User: This nanobody faces a site on a bacterial NIPSNAP domain-containing protein where aromatic side chains lie among charged and polar ones. How can it cover the greasy parts while giving the polar groups partners?

Target: MITQRRVFQAKIGQAVHVVAKMKEFQPLFEKHCGPTTRIYTDLFSGNTDRIVWEFDAESLGGLENIFWAAGQDEDYQKAYESWYESLKPLIEVATVELWNKEM

Starting nanobody: QVQLVETGGGLVQTGGSLRLSCKASGRISIVLTRGWFRQAPGKERDFVAKISRSGDDITYADSVKGRFTISRDNASNMVYLLMNNLKPEDTAVYYCAALVLYLDENTLPPRYFYWGQGTQVTVSS

Predicted complex (target, then binder):
Amino acid sequence: MITQRRVFQAKIGQAVHVVAKMKEFQPLFEKHCGPTTRIYTDLFSGNTDRIVWEFDAESLGGLENIFWAAGQDEDYQKAYESWYESLKPLIEVATVELWNKEM
Amino acid sequence: QVQLVETGGGLVQTGGSLRLSCKASGRISIVLTRGWFRQAPGKERDFVAKISRSGDDITYADSVKGRFTISRDNASNMVYLLMNNLKPEDTAVYYCAALVLYLDENTLPPRYFYWGQGTQVTVSS
């Protein structure tokens, strides 16, 4: 079991808007890609105004299959690109992390 | 950002063989699944084959199973399609595809699935 985690650092004053964008994206991702997603906002994480979005996959191969299938869906790709462009001005940094989920 | 370039297409007689190659280049962190699709005139793009990064998971379309072989070389960022016992219905533009993961800390990737520009395969009677 692995977790793919995206961590967004919002620009000053934009955290609530980043959260709103993630809430818009969540049903689109779950419909087209399948995994249930989790959204966290920062209480005290070392930096202020961080948003985490993550999901689990059975393996690296499972993650590959999810994105391979979603990547071929032109409606999903257009929606993703539109959402990406609306999110981009609200964030300073976005990272992706892959973790082994031991439990 | 990522470019996929196919080579090895051409004209071949029924029963003949061709080997397609596709190189991934540009800004690449990790290339995951590689694959091949084809599009005949007036038809939708059809899946042909895919291979996982490890090489352990390979899938073929039923129409090519037993005749086509996909392989990859991760060191050179190459994927190959060996096409044996070619038939007129295999005539199409062949596209390679790649799933790419960016590990760059400063950017959200605008796209993670890439297509090549295609190479023509023509199988004559």
């Amino acid at each position: 079991m692995i977790t793919q985690r995206r961590v967004f650092q919002a620009k000053i004053g934009q955290a609530v808007h980043v959260v709103a964008k993630m809430k818009e994206f969540q049903p689109l991702f779950e419909k087209h890609c399948g995994p249930t997603t989790r959204i966290y906002t920062d209480l005290f994480s070392g930096n202020t105004d961080r948003i985490v979005w993550e999901f689990d996959a059975e393996s690296l191969g499972g993650l590959e299959n999810i994105f391979w299938a979603a990547g071929q869906d032109e409606d999903y790709q257009k929606a993703y690109e539109s959402w990406y462009e609306s999110l981009k001005p609200l964030i300073e940094v976005a990272t992706v992390e892959l973790w082994n989920k031991e439990m | 950002q990522v470019q996929l370039v196919e080579t090895g297409g051409g004209l071949v007689q029924t029963g003949g063989s061709l080997r397609l190659s596709c190189k991934a280049s540009g800004r690449i962190s990790i290339v995951l699944t590689r694959g091949w699709f084809r599009q005949a005139p007036g038809k939708e793009r059809d899946f042909v084959a895919k291979i996982s990064r490890s090489g352990d998971d390979i899938t073929y379309a039923d129409s090519v199973k037993g005749r086509f072989t996909i392989s990859r070389d991760n060191a050179s960022n190459m994927v190959y399609l060996l096409m044996n016992n070619l038939k007129p219905e295999d005539t199409a533009v062949y596209y390679c595809a790649a799933l790419v993961l960016y590990l760059d800390e400063n950017t959200l990737p605008p796209r993670y699935f890439y297509w090549g520009q295609g190479t023509q395969v023509t199988v004559s009677s």

Expert: Each replacement has to be judged on both shape and chemistry. All structures and outcomes here are computed, with no experimental check. Numbering runs sequentially along each chain, without an antibody scheme. Replacements are always in the binder, and the parent is the best design so far.

User: Take Leu99 to Phe, Tyr102 to Trp, Pro109 to Gly and Phe113 to Leu. How does this mutant compare with the parent?

Expert: In CDR3, Leu99 rests on target Glu64 and Phe67, Tyr102 grazes Val96, Pro109's backbone hydrogen-bonds to Tyr80, and Phe113 covers Trp68, Gly71 and Gln72. The mutant is predicted to fall far short, with no reliable pose. Altered packing or a looser loop could be responsible.

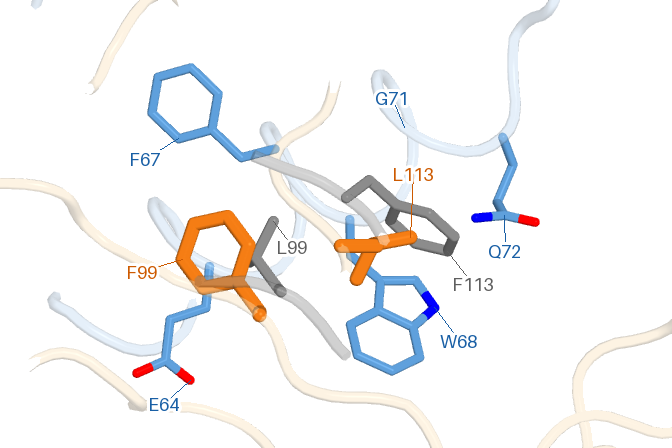
Leu99 to Phe and Phe113 to Leu near target Phe67 and Trp68, with old side chains gray, new ones orange and target residues blue. The close-ups each come from a single predicted structure, whose polar contacts are dashed; a bond that most other predictions lack is treated as absent in the text.

User: Where do Gly35 to Glu, Pro109 to Leu and Pro110 to Val leave it?

Expert: Gly35 brushes target Trp68, Pro109 bonds to Tyr80, and Pro110 lies against Tyr84. The prediction puts this mutant far behind, without a dependable placement. Losing both prolines may relax CDR3 too much.

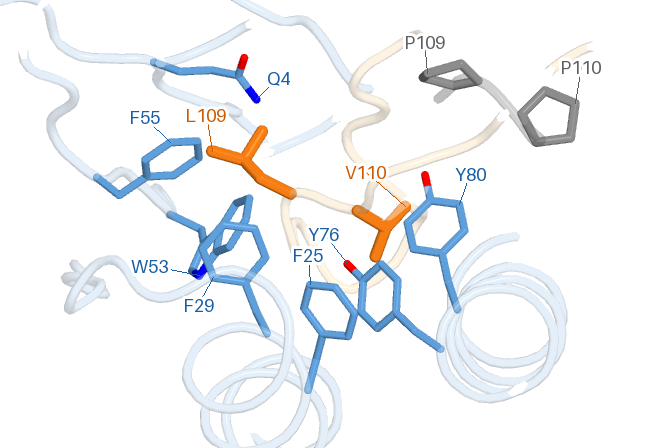
Pro109 to Leu and Pro110 to Val, overlaid on the parent's pose, near target Tyr76 and Tyr80.

User: Do Leu99 to Arg, Leu101 to Phe, Thr107 to Tyr and Phe113 to Val gain binding?

Expert: Leu99 and Phe113 cover target Phe67 and Trp68, Leu101 has no stable partner, and Thr107 skims Ala94. No, a large loss is predicted, and docking is uncertain. Added charge and reduced cover may suit that aromatic patch poorly.

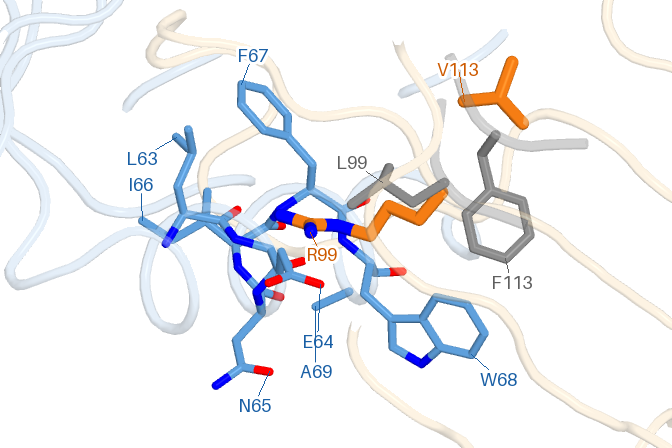
Leu99 to Arg and Phe113 to Val, overlaid on the parent's pose, near target Phe67 and Trp68.

User: Could Thr33 to Tyr cost some grip?

Expert: Thr33, in CDR1, hydrogen-bonds to target Glu64 through backbone and side chain, and packs against Trp68. Yes, the predicted grip loosens greatly, leaving no credible pose. Tyrosine keeps a hydroxyl, but probably holds it too far out, on a ring too large for the space.

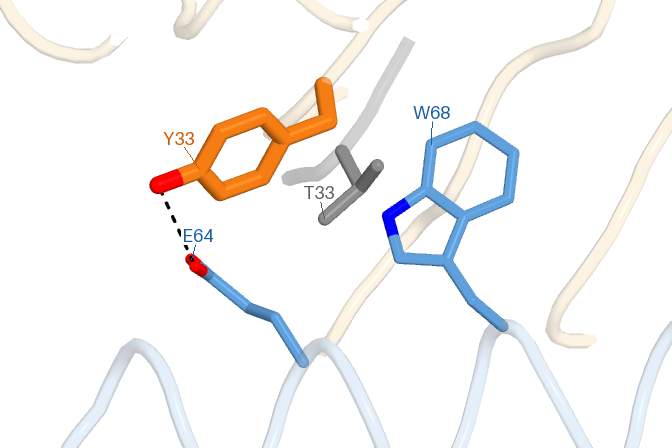
Thr33 to Tyr beside target Glu64 and Trp68.

User: Is Thr33 to Tyr worth it alongside Glu105 to Gln and Asn106 to Leu?

Expert: Those two CDR3 residues only brush the target strand around Val93 and Ala94. Probably not: predicted binding falls steeply, again without a settled pose. Tyr33 alone does that, so little is learned about its companions.

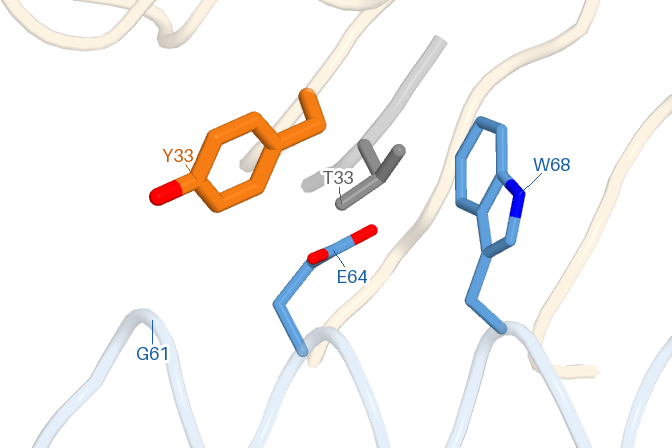
Thr33 to Tyr near target Gly61, Glu64 and Trp68.

User: How does Arg34 to Met compare?

Expert: Arg34, in CDR1, just reaches target Trp68. The mutant outperforms the parent in the prediction and replaces it. Methionine touches Trp68 just as lightly, so the contacts do not explain the gain.

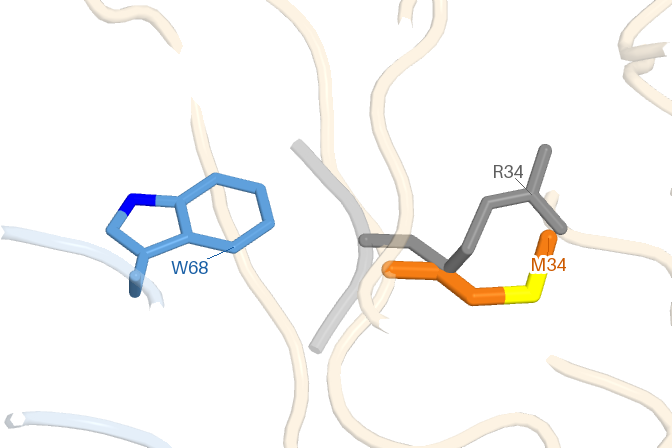
Arg34 to Met beside target Trp68.

User: Where do Leu32 to Lys, Thr33 to Leu, Ser52 to Gln and Pro109 to Leu stand?

Expert: Leu32 lies against target Leu60 and Glu64, Thr33 bonds to Glu64, Ser52 grazes it, and Pro109 bonds to Tyr80. The mutant is modelled far behind, with no trustworthy pose. Losing Thr33's hydroxyl is one plausible cause.

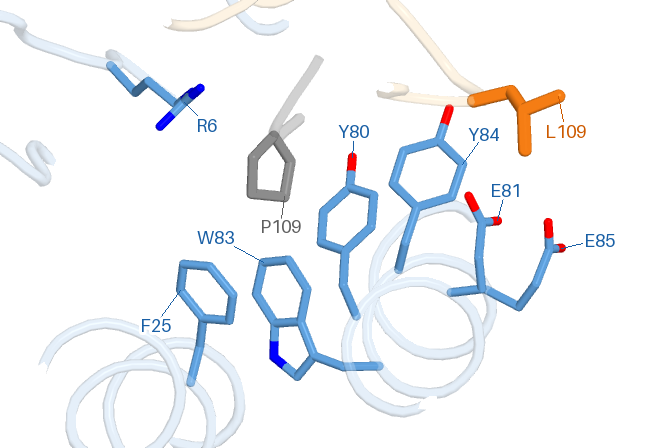
Pro109 to Leu, overlaid on the parent's pose, near target Tyr80 and Tyr84.

User: Are Arg53 to Tyr, Asn106 to Arg, Leu108 to Ile and Phe113 to Tyr a gain?

Expert: Arg53's backbone bonds to target Glu64, Asn106 skims Val93, Leu108 meets Arg6 and Ala94, and Phe113 covers Trp68. No, predicted binding is about neutral, so the parent stays. Tyr53 and Tyr113 preserve the old contacts, Arg106 remains peripheral, and Ile108 rests on target Phe8, Tyr84 and Ala94. Backbone bonding and similar shapes probably make these changes tolerable.

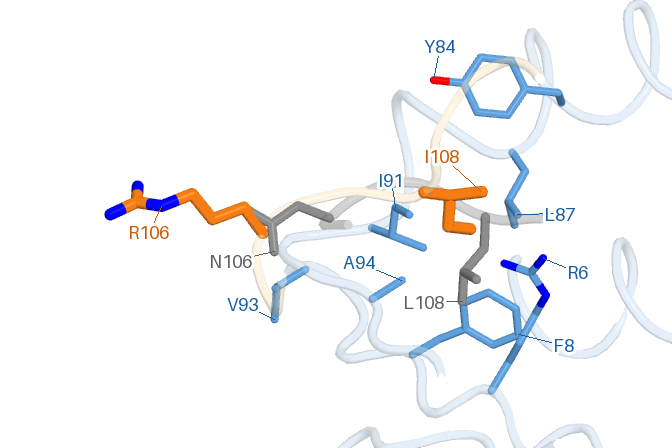
Leu108 to Ile and Asn106 to Arg near target Phe8, Tyr84 and Ala94.

User: Could Ser52 to Gly, Asp57 to Asn and Asn106 to Lys loosen the grip?

Expert: They lightly touch target Glu64, Gly61 and Val93, respectively. No, the predicted grip tightens, and this becomes the parent. Asn57, in CDR2, hydrogen-bonds to target Asn65 and the Gly61 backbone, plausibly because an amide can donate bonds where a carboxylate cannot. Lys106 packs against Val93, and binder Leu103 pairs backbones with target Val96. The credit cannot be divided.

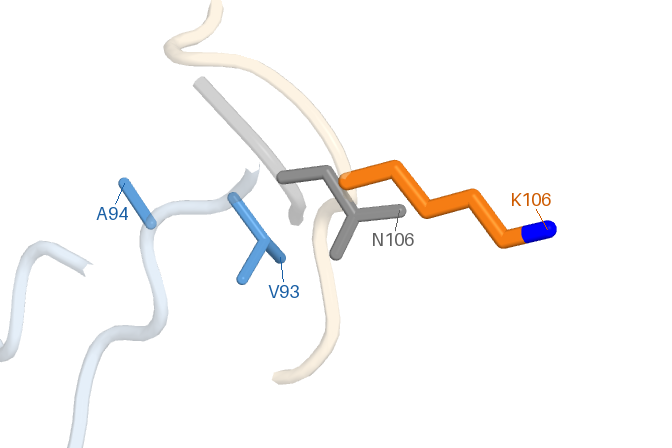
Asn106 to Lys beside target Val93 and Ala94.

User: Are Arg53 to Tyr, Thr107 to Ser, Leu108 to Lys and Tyr112 to Glu worth it?

Expert: Arg53 bonds to target Glu64, Thr107 grazes Tyr84, Leu108 nestles among Phe8, Trp83, Tyr84 and Ala94, and Tyr112 bonds to Arg6. Probably, yes: a gain is predicted, and all four carry forward. Tyr53 adds packing on target Leu60, Lys108 hydrogen-bonds to Tyr80, and Ser107 and Glu112 have no lasting partners. Binder Glu105 now lies against target Arg6, Phe8 and Ala94, suggesting that CDR3 rearranges to put it roughly where Leu108 was.

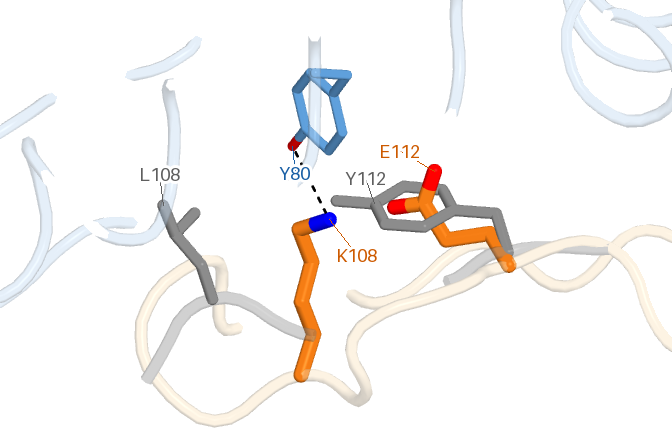
Leu108 to Lys and Tyr112 to Glu near target Tyr80, with the old binder overlaid on the new pose.

User: How do Leu32 to Lys, Gly35 to Leu and Asp104 to Asn compare?

Expert: Leu32 packs against target Glu64, while Gly35 and Asp104 brush Trp68 and Ala94. The mutant is predicted to fall far short and has no clear pose. Leucine may overcrowd position 35, though that replacement is not isolated.

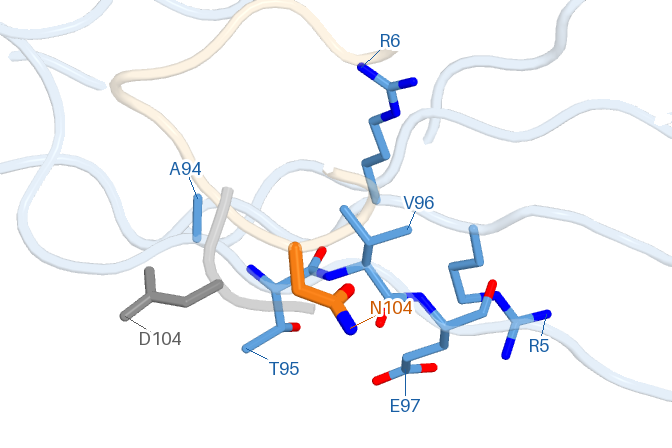
Asp104 to Asn, overlaid on the parent's pose, near target Arg6 and Ala94.

User: Where do Lys50 to Met, Pro110 to His and Arg111 to Tyr stand?

Expert: Lys50 bonds to target Asn65 and lies along Trp68, Pro110 grazes Glu81, and Arg111 forms salt bridges with Glu74 and Glu81. This comes out far behind in the prediction, with docking unresolved. Removing both positive groups probably strands their polar partners.

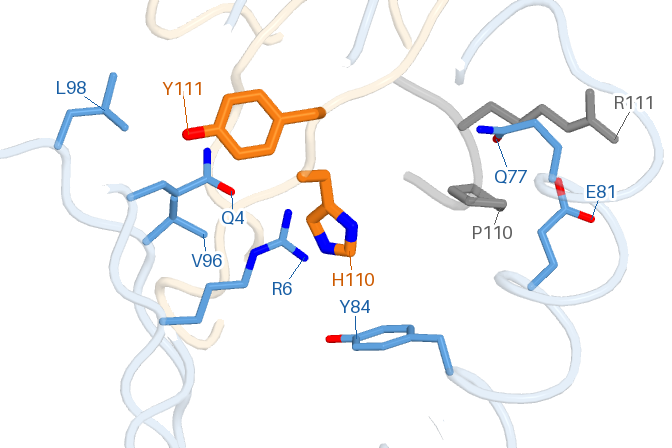
Arg111 to Tyr and Pro110 to His, overlaid on the parent's pose, near target Gln77 and Glu81.

User: Do Leu32 to Ala, Lys50 to Gly and Pro110 to Leu gain binding?

Expert: Leu32 meets target Glu64, Lys50 spans Asn65 and Trp68, and Pro110 skims Glu81. No, a large loss is predicted, with no convincing pose. Trimming positions 32 and 50 may leave gaps against the target helix.

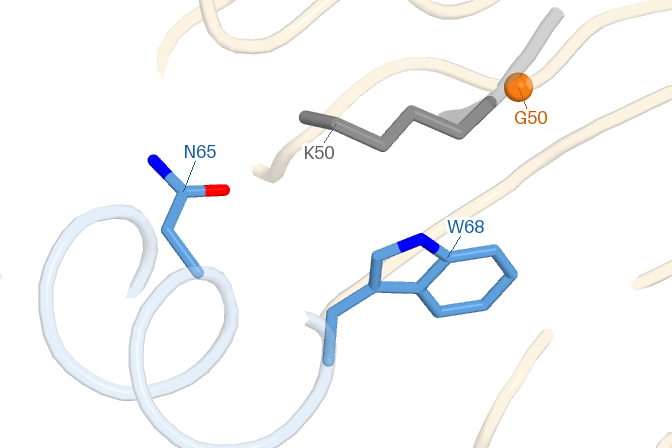
Lys50 to Gly beside target Asn65 and Trp68.

User: Could Lys106 to Pro cost grip?

Expert: Lys106 hydrogen-bonds to target Tyr84 and the backbones of Ile91 and Glu92, although it sits near the like-charged Lys11. Yes, the predicted grip loosens. Proline keeps only the Tyr84 bond, and binder Glu105 loses its salt bridge to target Arg6. Despite new contacts further along CDR3, the rigid ring seems to unsettle its neighbour.

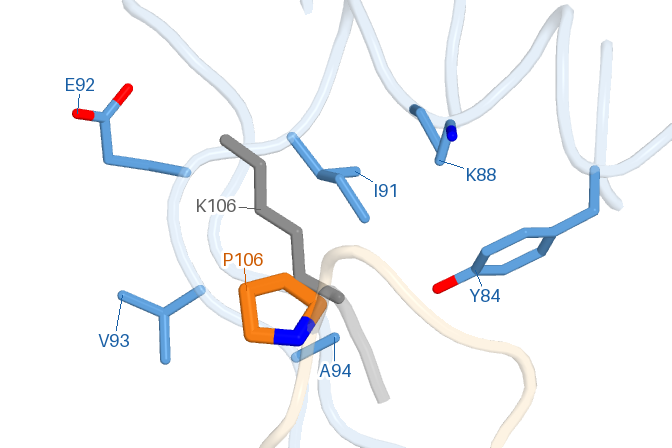
Lys106 to Pro near target Tyr84, Ile91 and Glu92.

User: Is it worth reverting Asn57 to Asp, Lys108 to Leu and Glu112 to Tyr?

Expert: Asn57 bonds to target Gly61 and Asn65, Lys108 bonds to Tyr80, and Glu112 has no regular partner. Probably not, as predicted binding falls. Leu108 packs against target Tyr84 and Ala94 and Tyr112 regains Arg6, but Asp57 loses both bonds and Glu105 loses its salt bridge. Leu108 and Glu105 may compete for one spot.

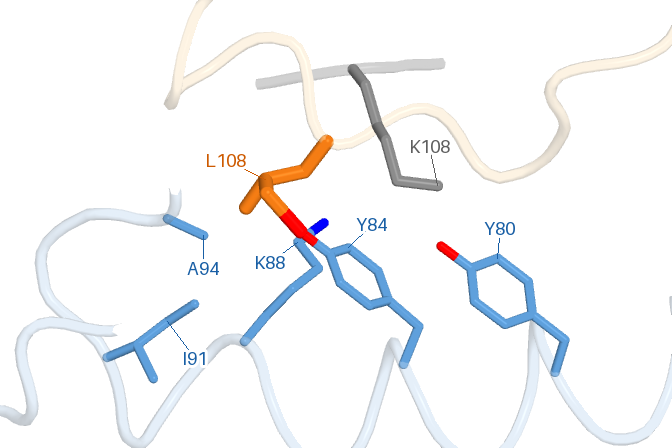
Lys108 to Leu near target Tyr80, Tyr84 and Ala94.

User: How do Lys50 to Ser, Tyr102 to Arg, Asp104 to Phe and Glu105 to Gln compare?

Expert: Lys50 bonds to target Asn65, Tyr102 and Asp104 graze Val96 and Ala94, and Glu105 pairs with Arg6 while bonding to Tyr80, Tyr84 and Ala94. The mutant falls far short in the prediction. Ser50 loses Asn65, Arg102 stays peripheral, Phe104 finds Val93, and Gln105 keeps only the Ala94 backbone bond. Lost reach at 50 and lost charge at 105 are likely contributors.

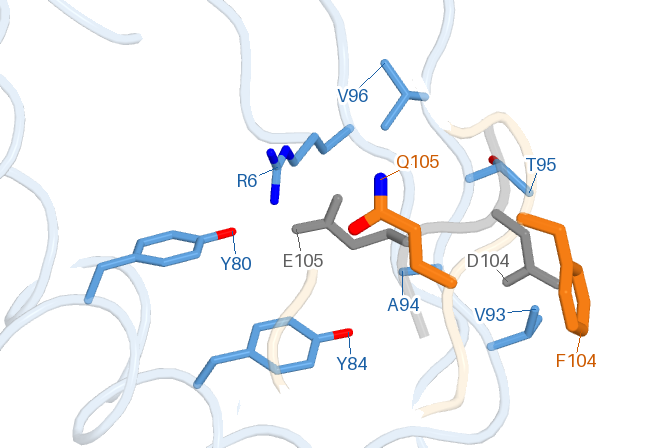
Glu105 to Gln and Asp104 to Phe near target Arg6, Tyr80 and Val93.

User: Where do Ala97 to Trp, Glu105 to Gln and Lys108 to Trp stand?

Expert: Ala97 touches target Trp68, Glu105 pairs with Arg6, and Lys108 bonds to Tyr80. The mutant is modelled far behind. Trp97 still meets Trp68 and Trp108 covers Arg6, Tyr84 and Ala94, but Gln105 merely brushes the strand, and binder Lys50, Asn57 and Leu103 lose hydrogen bonds. The added bulk apparently disrupts the polar contacts.

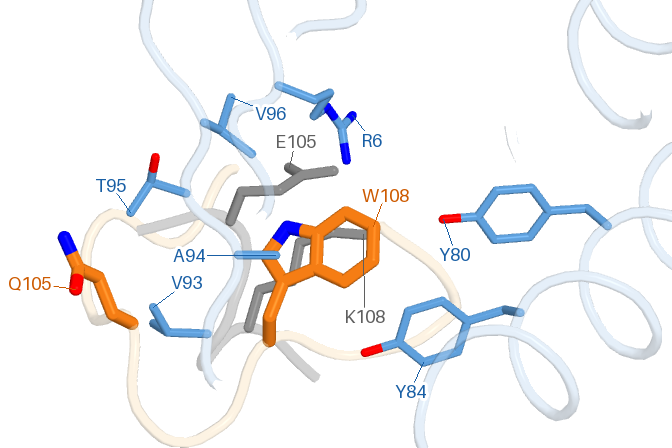
Glu105 to Gln and Lys108 to Trp near target Arg6 and Tyr84, with the old binder overlaid on the new pose.

User: Which design is best overall?

Expert: The one carrying Met34, Gly52, Tyr53, Asn57, Lys106, Ser107, Lys108 and Glu112. It is predicted to bind far better than the start, with a confidently modelled interface.

Final nanobody: QVQLVETGGGLVQTGGSLRLSCKASGRISIVLTMGWFRQAPGKERDFVAKIGYSGDNITYADSVKGRFTISRDNASNMVYLLMNNLKPEDTAVYYCAALVLYLDEKSKPPREFYWGQGTQVTVSS

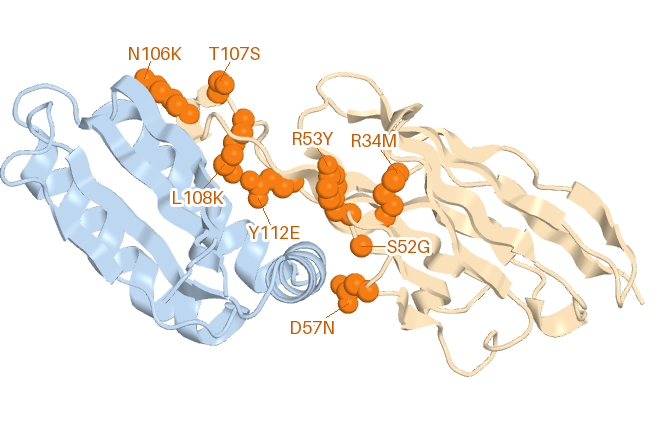
The final complex, target pale blue and binder pale orange, with side chains that differ from the start as orange spheres.

User: What does this target want from a binder?

Expert: The predictions favor nonpolar cover for target Phe67 and Trp68, supplied by binder Phe37, Ala97, Leu99 and Phe113. Beside that patch, they favor a small hydroxyl at 33 for target Glu64, and hydrogen-bond donors, Lys50 and Asn57, for Asn65.

In CDR3, they favor Glu105's negative charge against target Arg6, Arg111's positive charge between Glu74 and Glu81, lysines at 106 and 108 bonding to the Ile91 backbone and Tyr80, and Leu103's backbone pairing with Val96. Met34 is also favored, for reasons the contacts leave open.

The clearest things to avoid are tyrosine at 33 and proline at 106, each tested alone. Replacing Leu32, Gly35, Lys50, Leu99, Glu105 or the prolines at 109 and 110 also looks risky, though that evidence comes only from combined replacements.